Mutating a minibinder against TusD

The target was the sulfurtransferase complex subunit TusD from Halomonadaceae.

Target sequence: MEYGLLIMGAPYTSAAPHSALRFANAVLSKGHRIAGIFFYQDGVHNASSLMTPPQDELNMREAWVELHQQHNVALDVCIAAALRRGLMSELEAKRHGLVNFNIEAPFELTGLGQLLELQQRCDRFMTFA

Starting binder sequence: DKVIVTDTDKKTKKKEIYEYELVEDKDGNLYIYRKELDKNKKVIPKLVFKIDKDGELTIIEEN

Folding the sequences together gives this model.
Amino acid sequence: MEYGLLIMGAPYTSAAPHSALRFANAVLSKGHRIAGIFFYQDGVHNASSLMTPPQDELNMREAWVELHQQHNVALDVCIAAALRRGLMSELEAKRHGLVNFNIEAPFELTGLGQLLELQQRCDRFMTFA
Amino acid sequence: DKVIVTDTDKKTKKKEIYEYELVEDKDGNLYIYRKELDKNKKVIPKLVFKIDKDGELTIIEEN
Repeated sequence: MEYGLLIMGAPYTSAAPHSALRFANAVLSKGHRIAGIFFYQDGVHNASSLMTPPQDELNMREAWVELHQQHNVALDVCIAAALRRGLMSELEAKRHGLVNFNIEAPFELTGLGQLLELQQRCDRFMTFA
Repeated sequence: DKVIVTDTDKKTKKKEIYEYELVEDKDGNLYIYRKELDKNKKVIPKLVFKIDKDGELTIIEEN
């Protein structure tokens, strides 16, 4: 079965991202596929390279990166939701005359058209909020 | 916590949308229930997914 995930909860505020990560790892371990994960609204905070949790806590961004590296899962972030919340790539920072940025590969800033494509492609589409 | 699941039948392209509830027990097992209505319109939780503390998935509703 091919899954798509939408994450609307911020790490360390909502349980949604951690529940989604546990689900993603479990279905991949059983031989299912994940076409991609889309981060929307407060879920965009999962992509921040500036998260530095205590050493005994999971770094949620790094956990998503590991998932991408091991399983080639797309990590897409809504550009409008991200920019509104102070998250941007180097390209967007330069476009806005800024020197700092906090979204890097493998996370990609994209539009809601990519979310729609993910929903249409997957056998099961799951929203964690 | 709450999860919204959309199931798409590849043959008919029909979508079914359900609300799921996640419950974690004290041992770290994650249970995911689908909320269904019986014939009397009463909400009945049906266990669909279990993920144990070691990350092993069990899918319960498959035939």

All structures and mutational effects described here came from computational predictions, not from measurements.

The first mutant, K2L/I51R/E61D, was predicted to bind more weakly than the starting design, which remained the incumbent. Binder I51, on strand 4, had rested against F23 and A26 of a target helix, whereas K2 and E61 only grazed TusD. The mutant could not be placed reliably. A charged arginine probably suited that nonpolar patch poorly, although the three effects could not be separated.

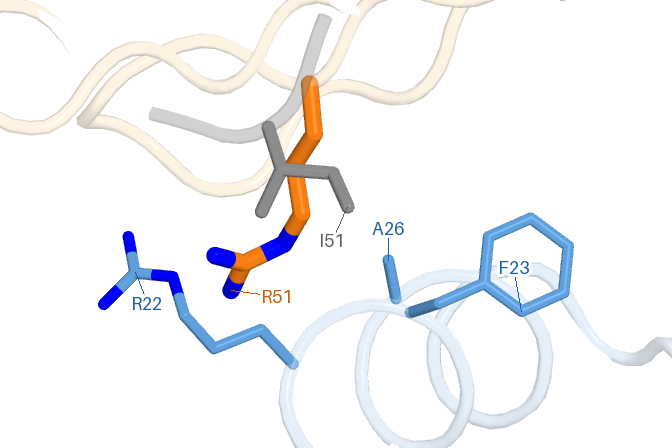
I51R is shown near target R22, F23 and A26, with the old side chain gray, the new one orange and target residues blue. Throughout, dashed lines are the polar contacts of just the one model drawn; only those that persist from model to model count as bonds in the text.

D1Q was computed to be favorable and became the incumbent. At the start of strand 1, aspartate had leaned on target A15; glutamine instead lay against target A16 and hydrogen-bonded to its backbone. The longer reach of glutamine and its ability to donate hydrogen bonds plausibly explained the gain.

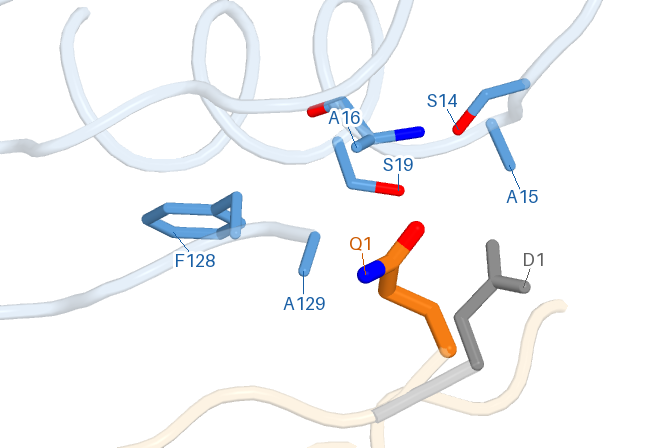
D1Q is shown with target A15, A16 and S19.

For D7P/K10E/I32M, the predicted effect was strongly negative. Binder D7 had formed a salt bridge with target R124, K10 had contacted target D123 and the R121 backbone, and I32 had touched target F23. No dependable arrangement emerged for the mutant. Proline may have distorted strand 1 while removing the salt bridge, and glutamate may have repelled D123, but no single cause was established.

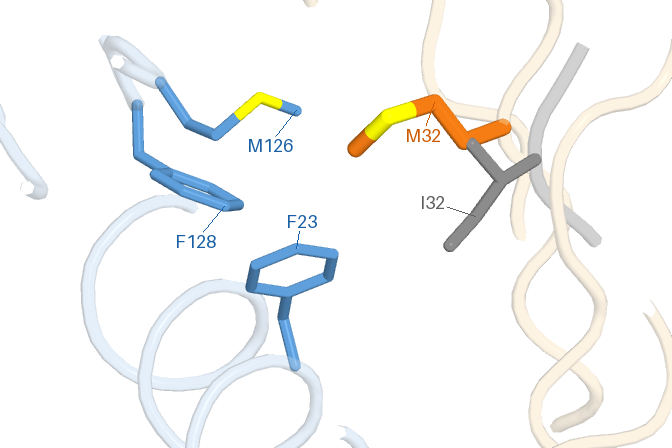
I32M is shown with target F23, M126 and F128.

K2R left predicted binding essentially unchanged and was not kept. Lysine and arginine both merely brushed the target around T127 and A129, so this strand 1 side chain seemed to contribute little.

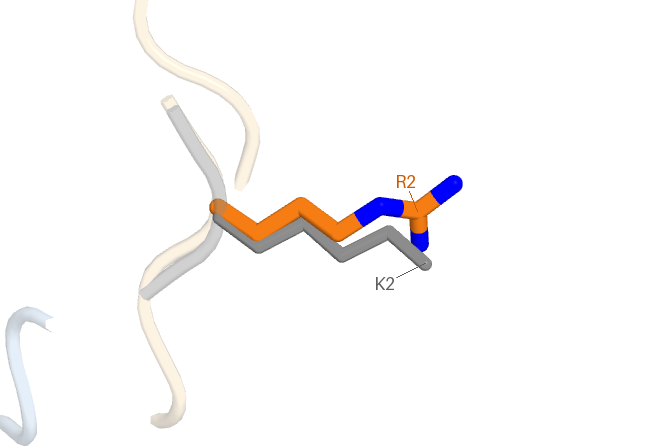
K2R is shown with no target residue close enough to draw.

Q1R/D52P was expected to hurt and was discarded. It removed the glutamine that bonded to target A16 and altered binder D52 on strand 4, whose backbone had hydrogen-bonded to target R22. The mutant's position on TusD was uncertain. Either the loss of glutamine or the backbone constraint of proline could have been responsible.

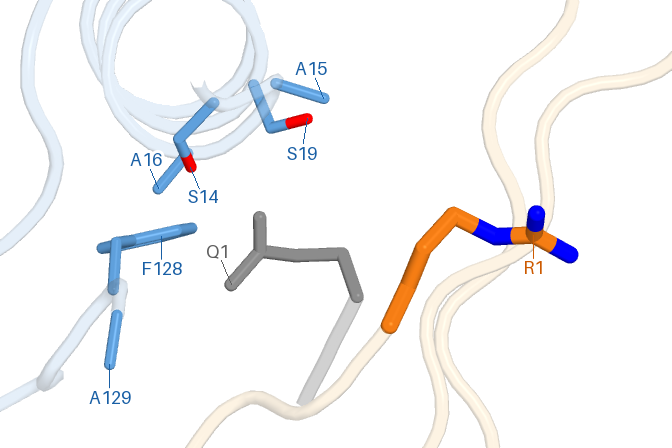
Q1R is shown beside target A15, A16 and S19.

I4Y/Y20F/V48I was predicted to boost binding, and all three mutations were carried forward. Binder position 4 kept its main-chain hydrogen bond with target T127, and the tyrosine added contact with that residue. Binder Y20 had skimmed target R124, while F20 made no lasting contact, nor did either residue at position 48. Elsewhere, binder Q1 gained a hydrogen bond to target S19. The benefit could not be assigned to any one mutation.

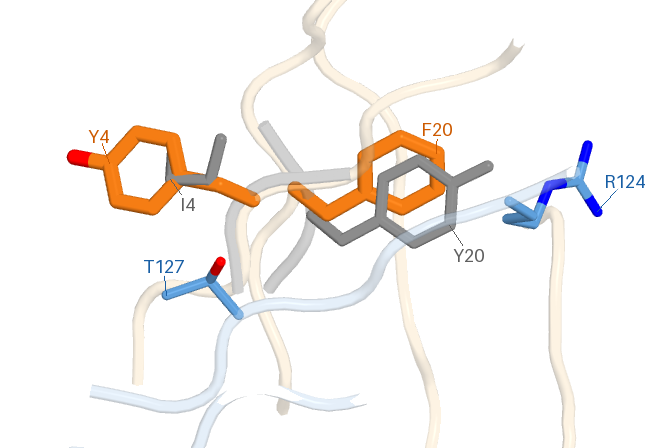
I4Y and Y20F are shown with target R124 and T127.

D7V was computed to be unfavorable, so the incumbent stood. The salt bridge from strand 1 to target R124 gave way to a glancing contact with target D123. Binder V5 also lost contact with R124, and binder K15 lost its hydrogen bond to the target Q119 backbone. This single mutation suggested that a negative charge beside R124 was valuable, even though valine generally suits a strand.

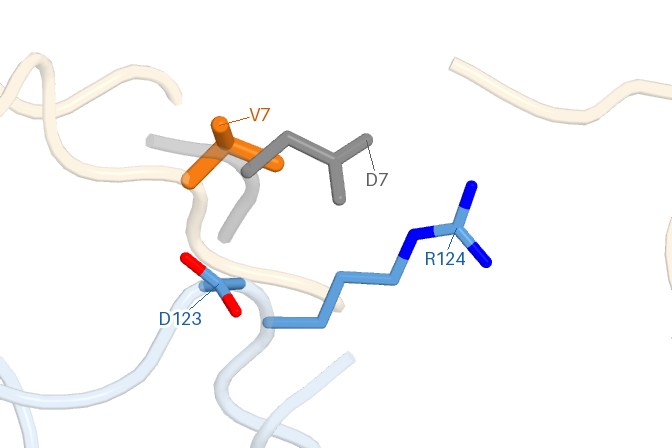
D7V is shown with target D123 and R124.

The mutant L30K/F49Y was predicted to bind far more weakly and was dropped. Binder L30, on strand 3, had lain against target R22, and F49, on strand 4, against target F23 and R124. The new contacts were unknown because the complex could not be modelled with confidence. Lysine might have been repelled by R22, but this pair alone could not distinguish that from an effect of the added hydroxyl.

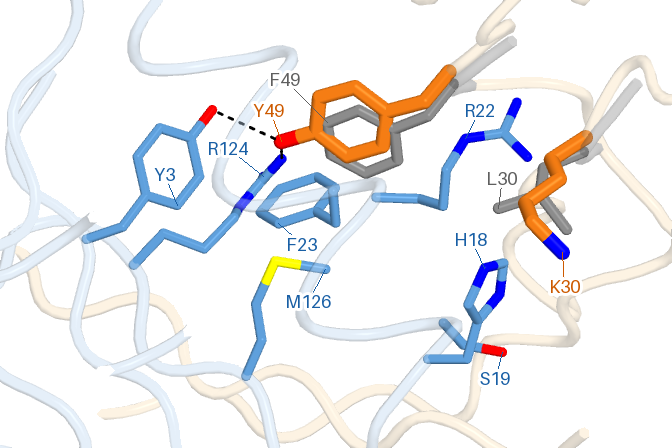
L30K and F49Y are shown with target Y3, R22, F23 and R124.

V3L was predicted to diminish binding and was not retained. On strand 1, valine had touched target F128, whereas leucine spread across M126, T127 and F128, and binder Q1 gained contact with target A15. However, binder L22 and L30 lost their contacts with target S19 and R22, and the bond from binder K15 to target Q119 disappeared. The larger side chain apparently gained local contact at the expense of the wider fit.

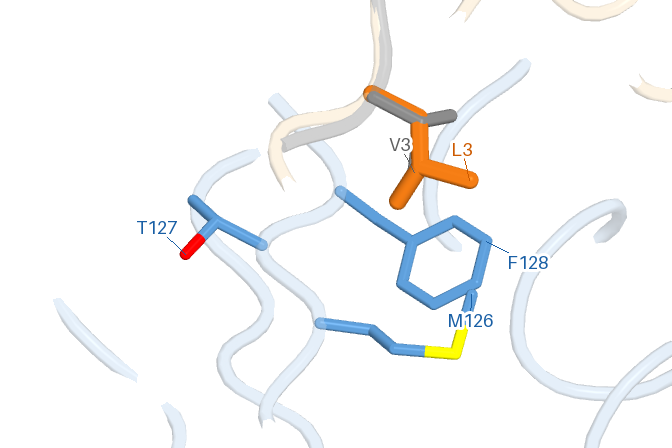
V3L is shown with target M126, T127 and F128.

F49Y alone was expected to help, and it became the incumbent. The ring stayed against target F23 and now also met target Y3, while the tyrosine hydrogen-bonded to target Y3 and R124. Its hydroxyl seemed well matched to the polar rim of a hydrophobic patch. Binder V3 and I59 gained contacts with target M126 and H32, respectively, and binder K10 formed a salt bridge with target E2, although the K15 bond to target Q119 was lost. The result pointed to L30K, alone or in combination, as the liability in the earlier pair.

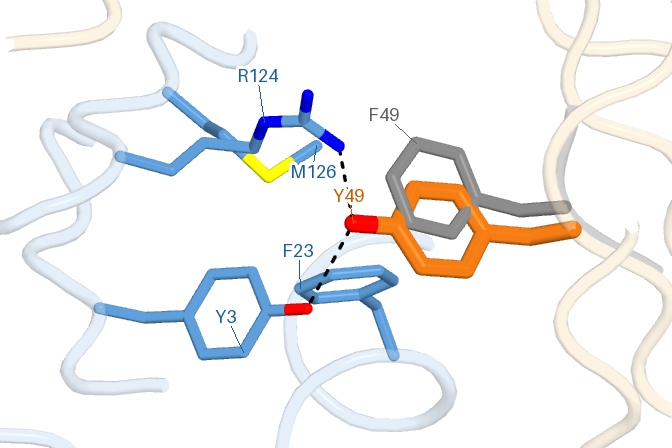
F49Y is shown among target Y3, F23, R124 and M126.

The predicted effect of L22P was negative, and leucine stayed. It had sat against target S19, which proline scarcely reached. Binder Q1 and K2 gained interactions with target A15, A16 and A129, but binder K10 lost its bridge to target E2. Because proline lacks a backbone amide hydrogen, it may also have disturbed the pairing of strand 2.

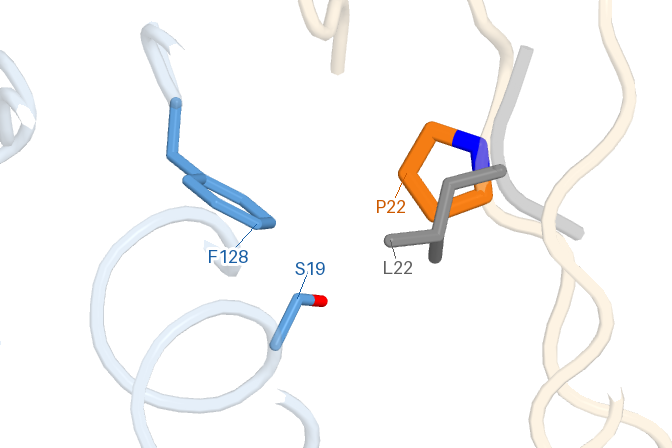
L22P is shown with target S19 and F128.

Y4I/I60N was predicted to bind more tightly and replaced the incumbent. The restored isoleucine preserved the main-chain bond to target T127, and neither residue at binder loop position 60 engaged the target consistently. Binder L22 gained contact with target F128, but contacts at the mutated sites did not explain the improvement. Tyrosine at position 4 was evidently dispensable.

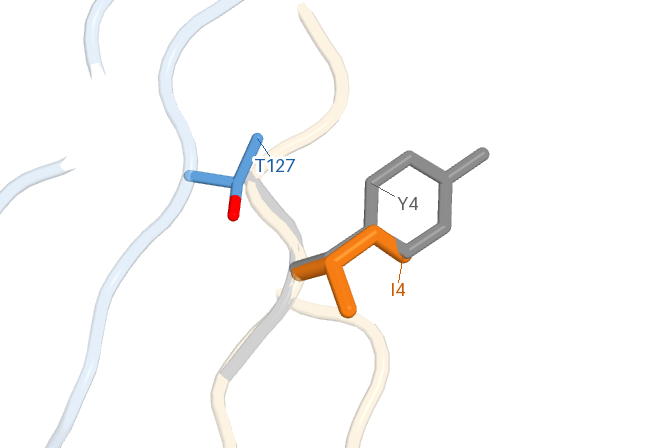
Y4I is shown beside target T127.

E56N was computed to be roughly neutral and was not adopted. It removed a salt bridge from strand 5 to target K30, leaving no persistent contact there, and binder L22 parted from target F128. This bridge appeared to matter less than the one made by binder D7.

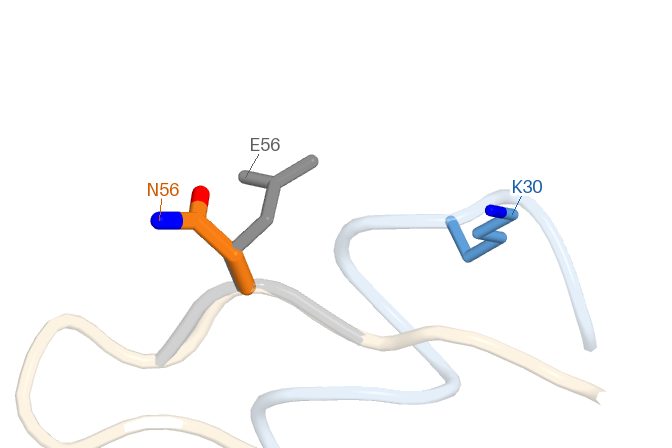
E56N is shown beside target K30.

V3Y was expected to hurt substantially and was rejected. Valine had fitted against target M126 and F128; tyrosine kept F128 but exchanged M126 for A16. Binder F20, L22 and Y49 lost contact with target R124, F128 and the Y3 ring region, respectively. As with leucine, extra bulk here probably kept the rest of the binder from settling onto TusD.

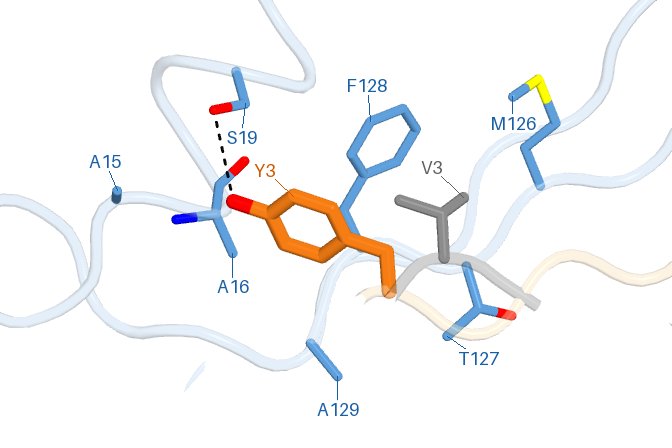
V3Y is shown with target A16, M126 and F128.

F20Y made little predicted difference, so phenylalanine remained. In the incumbent this strand 2 ring lay against target R124, which tyrosine only grazed, and the mutant also lost the contact between binder L22 and target F128. Neither contact seemed decisive.

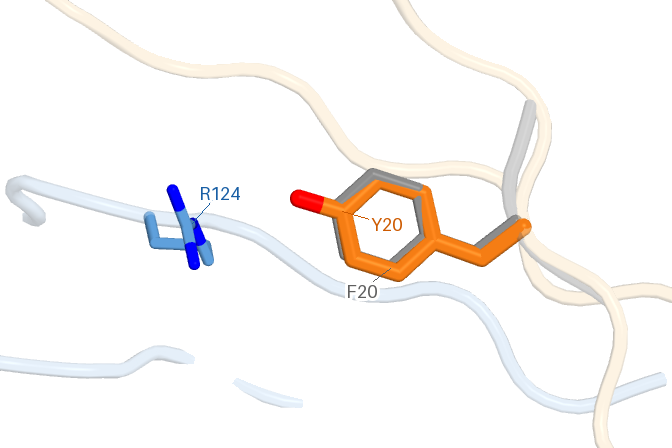
F20Y is shown beside target R124.

For K10R, the predicted effect was negligible, and the incumbent was unchanged. Arginine in this loop preserved lysine's contact and salt bridge with target D123, but also approached the positively charged target R33. Either basic side chain appeared adequate.

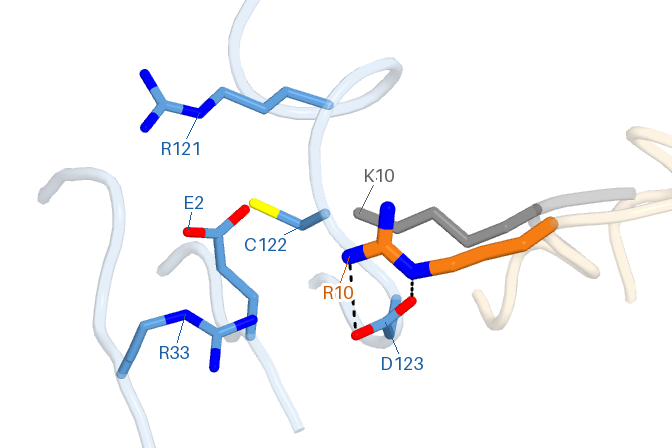
K10R is shown with target E2, R33 and D123.

T8I was expected neither to help nor to hurt and was not kept. The main-chain bond from strand 1 to target D123 survived, and isoleucine added contact with target C122, while binder F20 lost contact with target R124. These changes may have been minor or may have cancelled out.

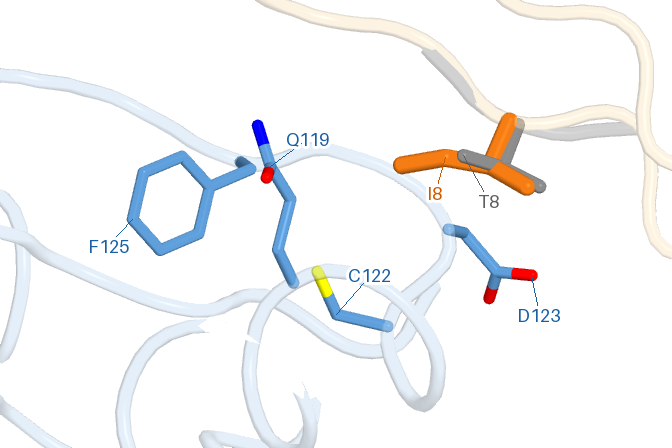
T8I is shown with target C122, D123 and F125.

The best design overall was the incumbent produced by Y4I/I60N. It differed from the start by D1Q/Y20F/V48I/F49Y/I60N and was predicted to bind much more tightly, with a confidently modelled interface.

Final binder sequence: QKVIVTDTDKKTKKKEIYEFELVEDKDGNLYIYRKELDKNKKVIPKLIYKIDKDGELTINEEN

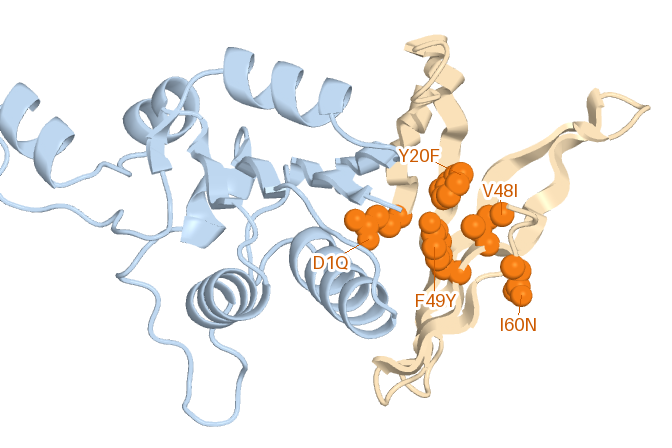
The final complex is shown with the target pale blue, the binder pale orange and the side chains that differ from the start as orange spheres.

Taken together, the predictions favored a binder whose first strand paired with a strand of TusD, joining the backbone at binder positions 4, 6 and 8 to target T127, F125 and D123. Side-chain identity seemed flexible at positions 4 and 8. Nearby, the preferred binder residues were glutamine at 1, a compact valine at 3 against target M126 and F128, and an acid at 7 facing target R124, with either lysine or arginine at 10 beside target D123.

Against the target helix, the favored design placed nonpolar binder residues L22, L30, I32, I51 and L57, together with Y49, which combined aromatic contact with hydrogen bonds to target Y3 and R124. The predictions argued against enlarging binder position 3, replacing the acid at 7 with valine, or putting proline at 22. Less directly, since the evidence came from combined mutations, they also discouraged other strand prolines and positive charges at binder positions 30 and 51.